Student: The target is a bacterial protein containing an N-acetyltransferase domain, possibly just one domain of a longer chain: MEHAIAHQTDKSRYVLTVDGTEAGACYYVDAGDTREFNHTVIKDAFRGQGLSAPLIKAALDDARGVGKQVIASCSAVAHFIEKNPEYRDLLRPEGI
The binder is a 63-residue miniprotein, and its starting sequence is: SREAELRAALDKIFPTIKSKFNAYKIVKRRLKEEYGIDIHADLDGYEIFLELYKKYRKKYFGQ

In silico complex, binder last:
């Protein structure tokens, strides 16, 4: 099984393909220096295979590389950061 | 049509959203509670949200 992840800026999403078939996407909205990840989908045929992890990892790595702070308003991205604390430094500070 | 109903509801909801973040979470809840619309049904619903989100954000922020 071979997967690829591409950033489709025009659709505000990162898309996962498995052997050339779209398997899921991680969507966002941008405002200034902040990228809010608000919707993550893995298609039913591809669920249960741990595919959200590489998708979300690629999305967060890209956000870091372009200098975005992150809001994780979808549970999949929030859960990923909880399990991978090295990504916590991307989180936009709360109204502290 | 279902799409037309969704778009009409979003046009009523978006002017009342005061924050540029968490809009999808707020919209999903209000669509369900106020209009009986479940946007989770397919990807088309999110992309309509995103289209209108960008329209209203441009209107407010010129972006």
């Amino acid at each position: 099984m071979e997967h690829a992840i591409a950033h489709q800026t025009d659709k505000s999403r990162y898309v996962l393909t498995v052997d050339g078939t779209e398997a899921g996407a991680c969507y966002y909205v941008d405002a200034g220096d902040t990228r809010e990840f608000n919707h993550t989908v893995i298609k039913d045929a591809f669920r249960g295979q741990g595919l959200s992890a590489p998708l979300i990892k690629a999305a967060l790595d890209d956000a870091r590389g372009v200098g975005k702070q992150v809001i994780a308003s979808c549970s999949a991205v929030a859960h990923f950061i909880e399990k991978n604390p090295e990504y916590r430094d991307l989180l936009r500070p709360e109204g502290i | 049509s279902r799409e037309a109903e969704l778009r009409a509801a979003l046009d009523k909801i978006f002017p009342t959203i005061k924050s540029k973040f968490n809009a999808y979470k707020i919209v999903k809840r209000r669509l369900k509670e106020e209009y009986g619309i479940d946007i989770h049904a397919d990807l088309d619903g999110y992309e309509i949200f995103l289209e209108l989100y960008k329209k209203y954000r441009k209107k407010y922020f010129g972006q």
Where do the two meet?

Tutor: The target offers a strand-rich surface with loops at its edges. Its Y27, Y28, V29, A31, N38, H39 and I71 mix aromatic, greasy and polar character, while R13, E36, R92 and E94 bring charge. The binder lays helices 2 and 3 across it. On helix 2, F21 packs against target A31, T34, E36, I71 and R92, and Y24 against N38 and H39. On helix 3, L43, Y46 and E47 meet Y27, Y53 meets V29, K54 hydrogen-bonds to S12, and R57 rests on A31. Nobody has measured binding here: the structures and the effects of the edits are all computed by a predictive model.

Student: Round one makes two edits on helix 3, Y46I and R57Y. Up, down, or flat for binding?

Tutor: Down, by the prediction, so the starting design remains the current lead. Y46 packs on target Y27, N38 and H39 and hydrogen-bonds to N38; I46 keeps only H39. Y57 holds the A31 contact and adds V29, but the binder shifts, and F21 loses A31 and E36. A likely reason is that isoleucine has neither the ring nor the hydroxyl that Y46 uses, though the two edits aren't separated.

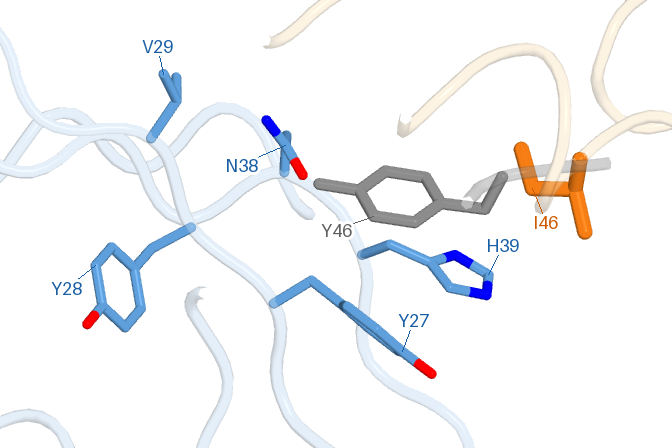
Close-up of Y46I with target residues Y27, Y28, V29, N38 and H39; the old side chain is gray, the new one orange and the target's residues blue. Only one of the repeated predictions is pictured each time, with dashes for its possible hydrogen bonds; the discussion ignores those that don't recur across predictions.

Student: Round two is L43I, also on helix 3. Would that be an upgrade for binding?

Tutor: No, more of a wash in the prediction, and the lead stays put. L43 packs on target Y27, and I43 has no lasting contact with the target at all. Since losing that contact costs almost nothing, it probably contributes little here. The two side chains are equally greasy and similar in size.

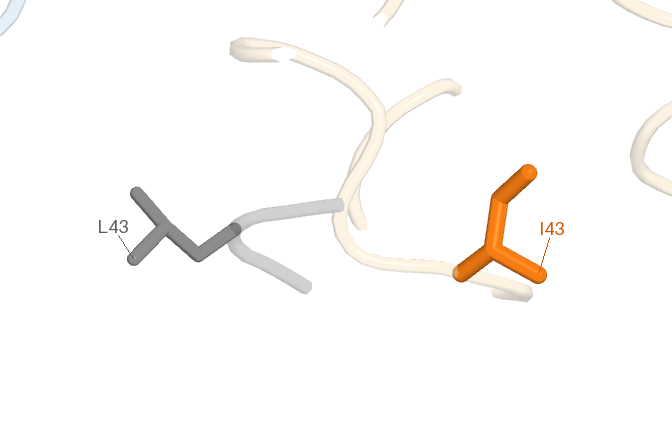
Close-up of L43I, with the old binder laid onto the new pose; no target residue is close enough to be drawn.

Student: Round three is L50I, one of those same leucine-to-isoleucine swaps. Where does it stand relative to the current lead?

Tutor: Far behind it, as modelled, so L50 stays. L50 sits mid-helix 3 and only grazes target K11, S12, Y28 and V29; I50 grazes V29 alone. The larger change is next door, where E47 loses its hydrogen bond to Y27 and K54 loses its bond to S12. Those lost polar contacts may account for the drop. Size and greasiness hardly differ between the two residues, so they don't explain it.

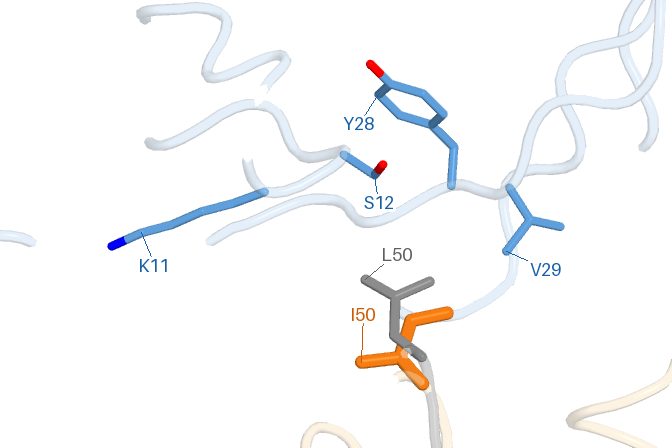
Close-up of L50I with target residues K11, S12, Y28 and V29.

Student: Round four pairs Y53F with R57E, near the far end of helix 3. How would the binder fare carrying both?

Tutor: Likely much worse than the current lead, which is unchanged. Y53 packs on target V29 and R57 on A31. With both edits the model can't place the binder reliably, so there are no new contacts to compare. R57E reverses a charge and Y53F removes a hydroxyl, but this round can't say which one matters.

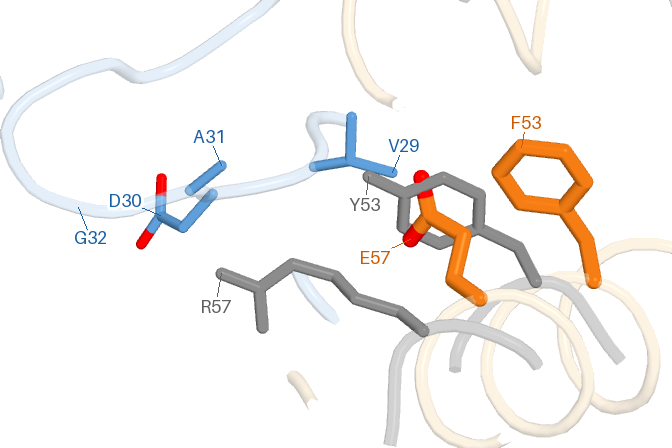
Close-up of R57E and Y53F, with the variant laid onto the earlier design's pose, and target residues V29, D30, A31 and G32.

Student: Round five is F21Y on helix 2. Stronger or weaker?

Tutor: Weaker, and by a large margin in the prediction; F21 stays. That phenylalanine touches target A31, T34, E36, I71 and R92, more residues than any other binder side chain. The edit adds only a hydroxyl, yet the model no longer settles on a dependable pose. Without one, the contacts can't show why.

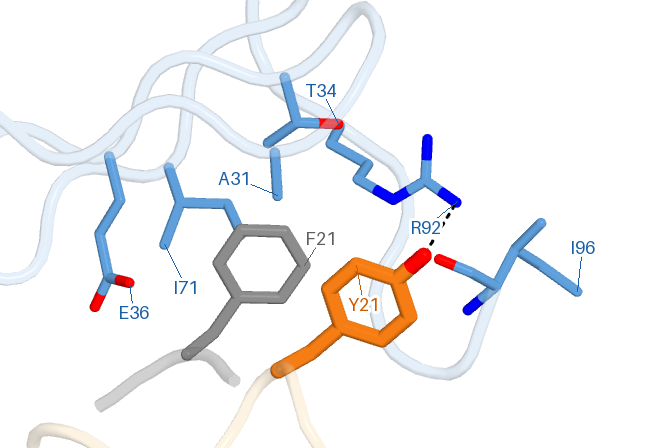
Close-up of F21Y with target residues A31, T34, E36, I71, R92 and I96.

Student: Round six is Y53F by itself. Up, down, or flat?

Tutor: Down, and steeply, according to the model, so the lead keeps Y53. F53 still packs on target V29, as the tyrosine does. Around it, F21 loses E36, N22 loses its backbone hydrogen bond to E36, and Y24 trades H39 for E36 and a hydrogen bond to the backbone of N38. H40 also picks up H39. This mix of gains and losses doesn't explain so large a fall. It does show that Y53F is enough to do harm without R57E.

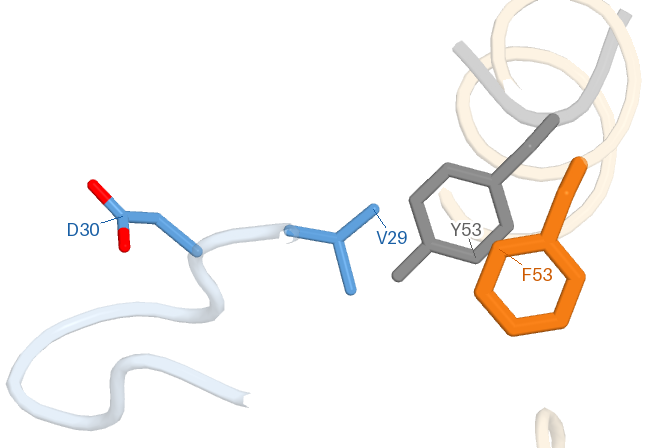
Close-up of Y53F with target residues V29 and D30.

Student: Round seven combines F21R on helix 2 with Y53V on helix 3. Would that be an upgrade?

Tutor: No, a large downgrade by prediction, and neither edit is kept. F21 covers a broad patch from target A31 to R92, and Y53 covers V29. The variant has no trustworthy pose, so its contacts can't be read. Y53V gives up an aromatic ring and F21R puts a positive charge in a greasy residue's place, but the pair doesn't show how the blame divides.

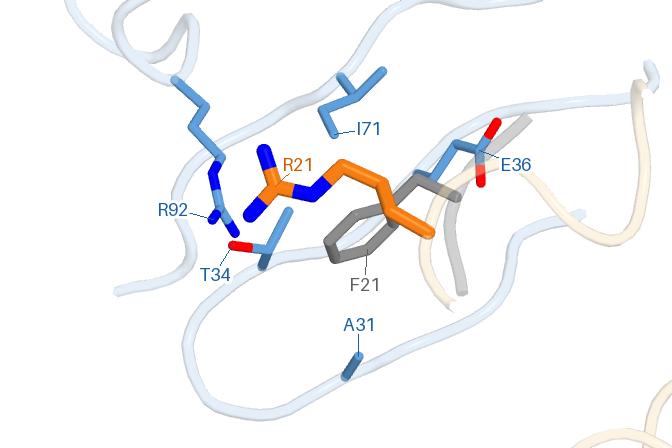
Close-up of F21R, with the variant laid onto the earlier design's pose, and target residues A31, T34, E36, I71 and R92.

Student: Round eight changes two helix 3 positions, Y46E and L50V. Where does that variant stand?

Tutor: Well behind the current lead, the model suggests, so the lead holds. Y46 has its contacts with target Y27, N38 and H39, and L50 its light touches around K11, S12, Y28 and V29. The edited binder can't be placed with any certainty. Glutamate swaps an aromatic ring for a charge, which probably suits Y27 poorly, but L50V may be just as much to blame.

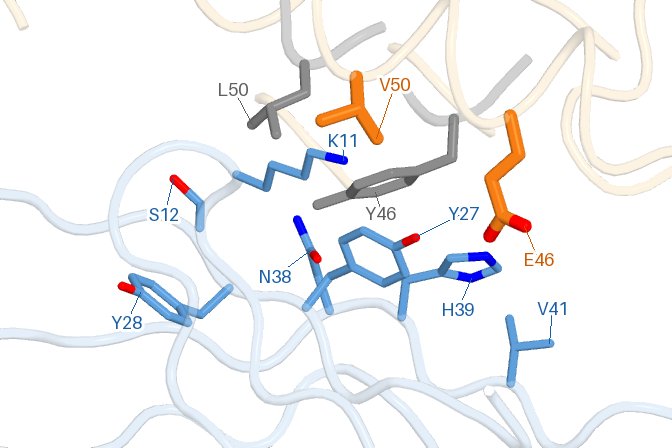
Close-up of Y46E and L50V, with the variant laid onto the earlier design's pose, and target residues K11, S12, Y27, Y28, N38, H39 and V41.

Student: Round nine makes three edits: N22Y and Y24S on helix 2, and L50D on helix 3. How would it fare?

Tutor: Likely far worse than the current lead, which again stands. N22 bonds to target E36 through its backbone, Y24 packs on N38 and H39, and L50 skims the strand residues. No reliable pose comes out. Y24S removes a ring and L50D puts a charge where a greasy residue was, so either could plausibly hurt, but three edits at once can't be untangled.

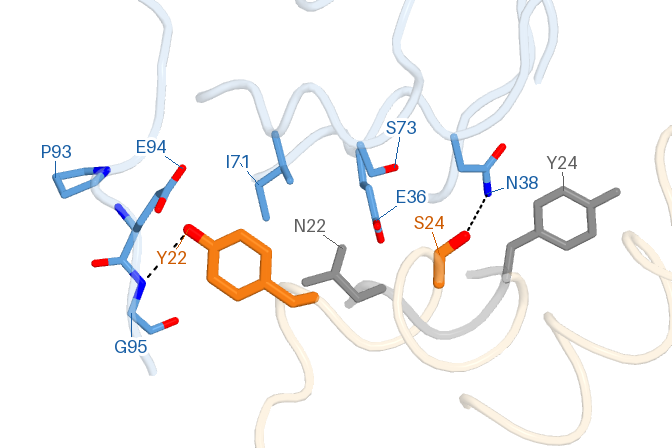
Close-up of N22Y and Y24S with target residues E36, N38, I71, S73, P93, E94 and G95.

Student: Round ten pairs K28R on helix 2 with Y46F on helix 3. Stronger or weaker?

Tutor: Stronger, by prediction, so both edits are carried forward in a new lead. Residue 28 has no steady contact with the target before or after. F46 keeps target Y27 and H39 but gives up N38 and the hydrogen bond to it. Meanwhile L50 settles onto Y27 and V29, and H40 onto H39, while F21 loses A31 and E36 and N22 its bond to E36. Perhaps a greasy ring at 46 is worth more than the hydroxyl, though K28R can't be ruled out as a contributor.

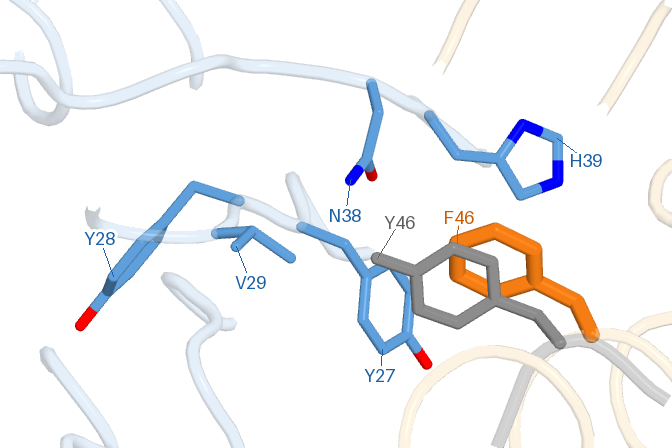
Close-up of Y46F with target residues Y27, Y28, V29, N38 and H39.

Student: Round eleven builds on that with F14M on helix 1, and F46W and K55E on helix 3. Up, down, or flat?

Tutor: Up again, the model predicts, and all three edits join the lead. Residues 14 and 55 have no steady target contact in either version. W46 keeps target Y27 and H39 and regains N38. Elsewhere Y24 gains S73 and R57 gains V29, while L50 loses V29. Tryptophan's larger ring system probably helps it cover all three residues, but the other two edits could contribute in ways the contacts don't show.

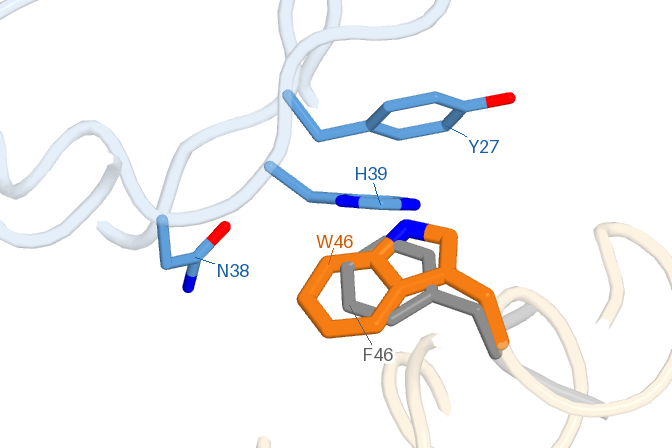
Close-up of F46W with target residues Y27, N38 and H39.

Student: Round twelve is F21R, this time alone and on the new lead. Would that be an upgrade?

Tutor: Yes, a predicted upgrade, and R21 is carried forward. F21 was packing on target T34, I71 and R92. R21 keeps I71, forms a salt bridge with E94 and hydrogen-bonds to the backbone of R92 and P93. K25 gains S73, while Y24 loses E36 and R57 loses V29. The opposite charge on E94 is the likely attraction, and it seems to outweigh the positive charge of nearby R92. In round seven the same edit came with Y53V on an earlier background, so either difference could explain the contrast.

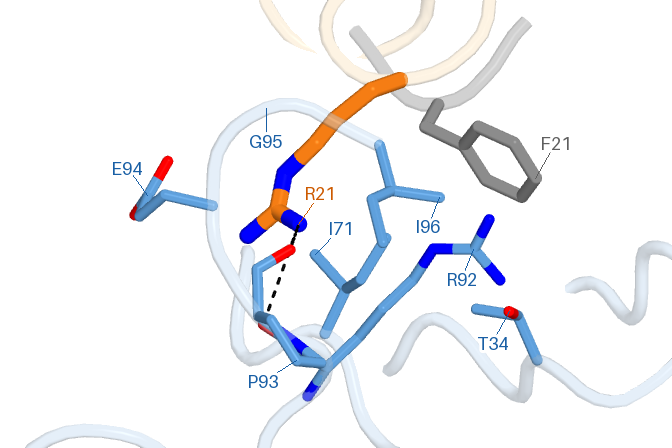
Close-up of F21R with target residues T34, I71, R92, P93, E94, G95 and I96.

Student: Round thirteen puts phenylalanine back with R21F and adds E47M on helix 3. Where does it stand?

Tutor: Far behind the current lead in the prediction, so R21 and E47 stay. R21 has its salt bridge with target E94 and its backbone bonds. E47 now has a salt bridge with R13 as well as a hydrogen bond to Y27 and packing against it. Both replacements are uncharged, so both salt bridges would go, a plausible reason for the fall. The pose is too uncertain to confirm that or to split the cost.

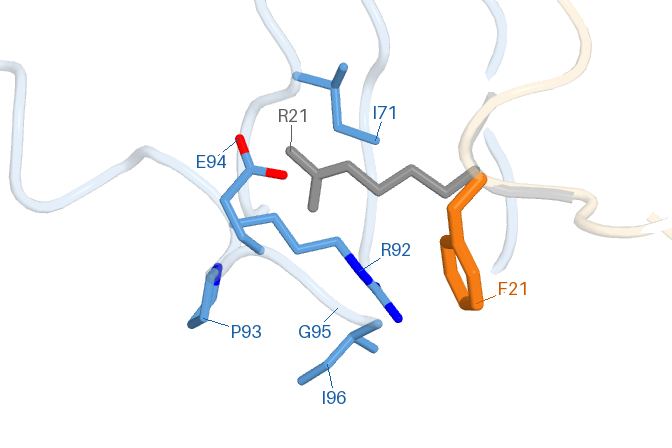
Close-up of R21F, with the variant laid onto the earlier design's pose, and target residues I71, R92, P93, E94, G95 and I96.

Student: Round fourteen edits helix 2 twice, Y24F and K25L. How would the binder fare?

Tutor: Likely on par with the current lead, so neither edit is adopted. Y24 packs on target N38 and S73 and hydrogen-bonds to the backbone of N38. F24 keeps the packing and loses the bond. K25 packs on S73, and L25 only brushes it. The ring at 24 may therefore matter more than its hydroxyl, unless one edit is masking the effect of the other.

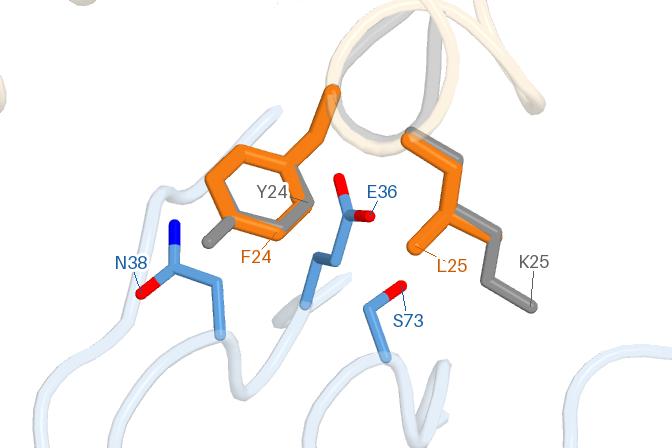
Close-up of Y24F and K25L with target residues E36, N38 and S73.

Student: Round fifteen is W46H. Stronger or weaker?

Tutor: Much weaker, as predicted, and W46 stays. H46 still packs on target Y27 and H39 but loses N38. Y24 also loses its packing on S73 and its hydrogen bond to the backbone of N38. Histidine is aromatic too, but smaller and more polar than tryptophan, which probably leaves this spot less well covered.

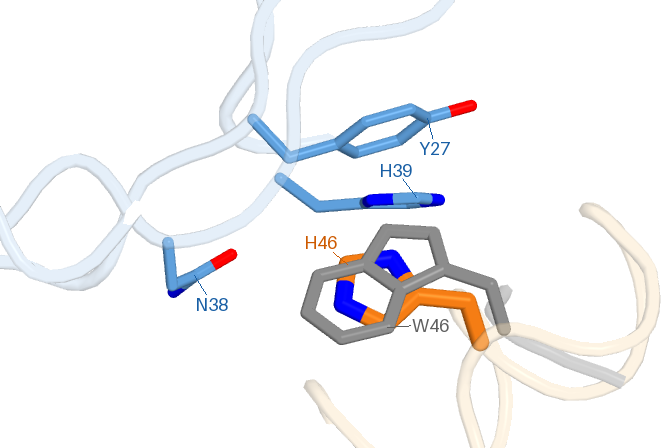
Close-up of W46H with target residues Y27, N38 and H39.

Student: Round sixteen makes R21K on helix 2 and E47R on helix 3. Up, down, or flat?

Tutor: Down, by a wide margin in the model, so the lead is unchanged. K21 keeps the positive charge that faces target E94, but R47 reverses the charge that pairs with R13. Placing positive against positive there is a plausible cause. Still, the binder has no dependable pose, and R21K isn't tested separately.

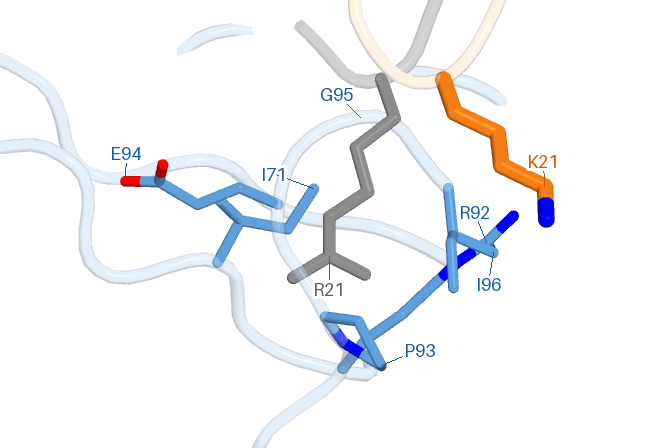
Close-up of R21K with target residues I71, R92, P93, E94, G95 and I96.

Student: So which design finishes as the best?

Tutor: The one from round twelve, predicted to bind far better than the start. It carries F14M, F21R, K28R, Y46W and K55E: SREAELRAALDKIMPTIKSKRNAYKIVRRRLKEEYGIDIHADLDGWEIFLELYKEYRKKYFGQ

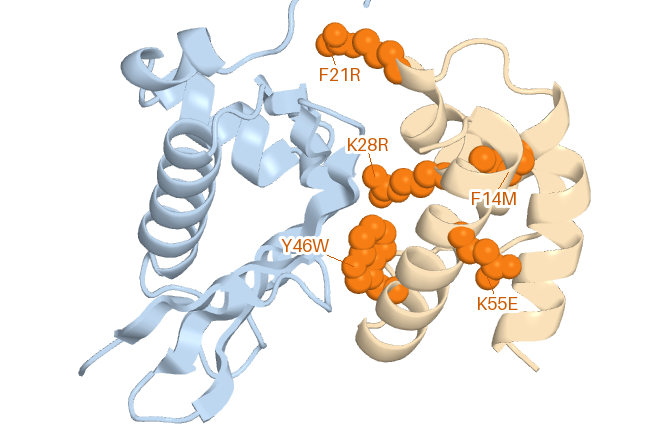
The whole final complex, with the target in pale blue, the binder in pale orange and the side chains that differ from the start as orange spheres.

Student: What does this target want from a binder, then?

Tutor: The predictions favor a large, mostly greasy ring at binder position 46, against target Y27, N38 and H39. Phenylalanine and then tryptophan came with gains, though alongside other edits. Histidine alone fell far behind, and isoleucine and glutamate lost in company.

At 21, they favor arginine, which reaches target E94 and the backbone of R92 and P93. That holds on the later background; on the starting one, phenylalanine beat tyrosine. Lysine remains unsettled, because it was only tried beside E47R.

At 47, keep the negative charge that pairs with target R13. Both replacements did badly, though each came with a change at 21. Keep leucine at 50, where even isoleucine was costly, and tyrosine at 53, where losing the hydroxyl alone was costly for reasons the contacts don't reveal.

Positions 43 and 24 look more forgiving: isoleucine at 43 made little difference, and neither did phenylalanine at 24 when paired with K25L. Above all, avoid a positive charge facing R13, and don't judge an edit by its own contacts alone, since several of these changes also altered contacts elsewhere in the interface.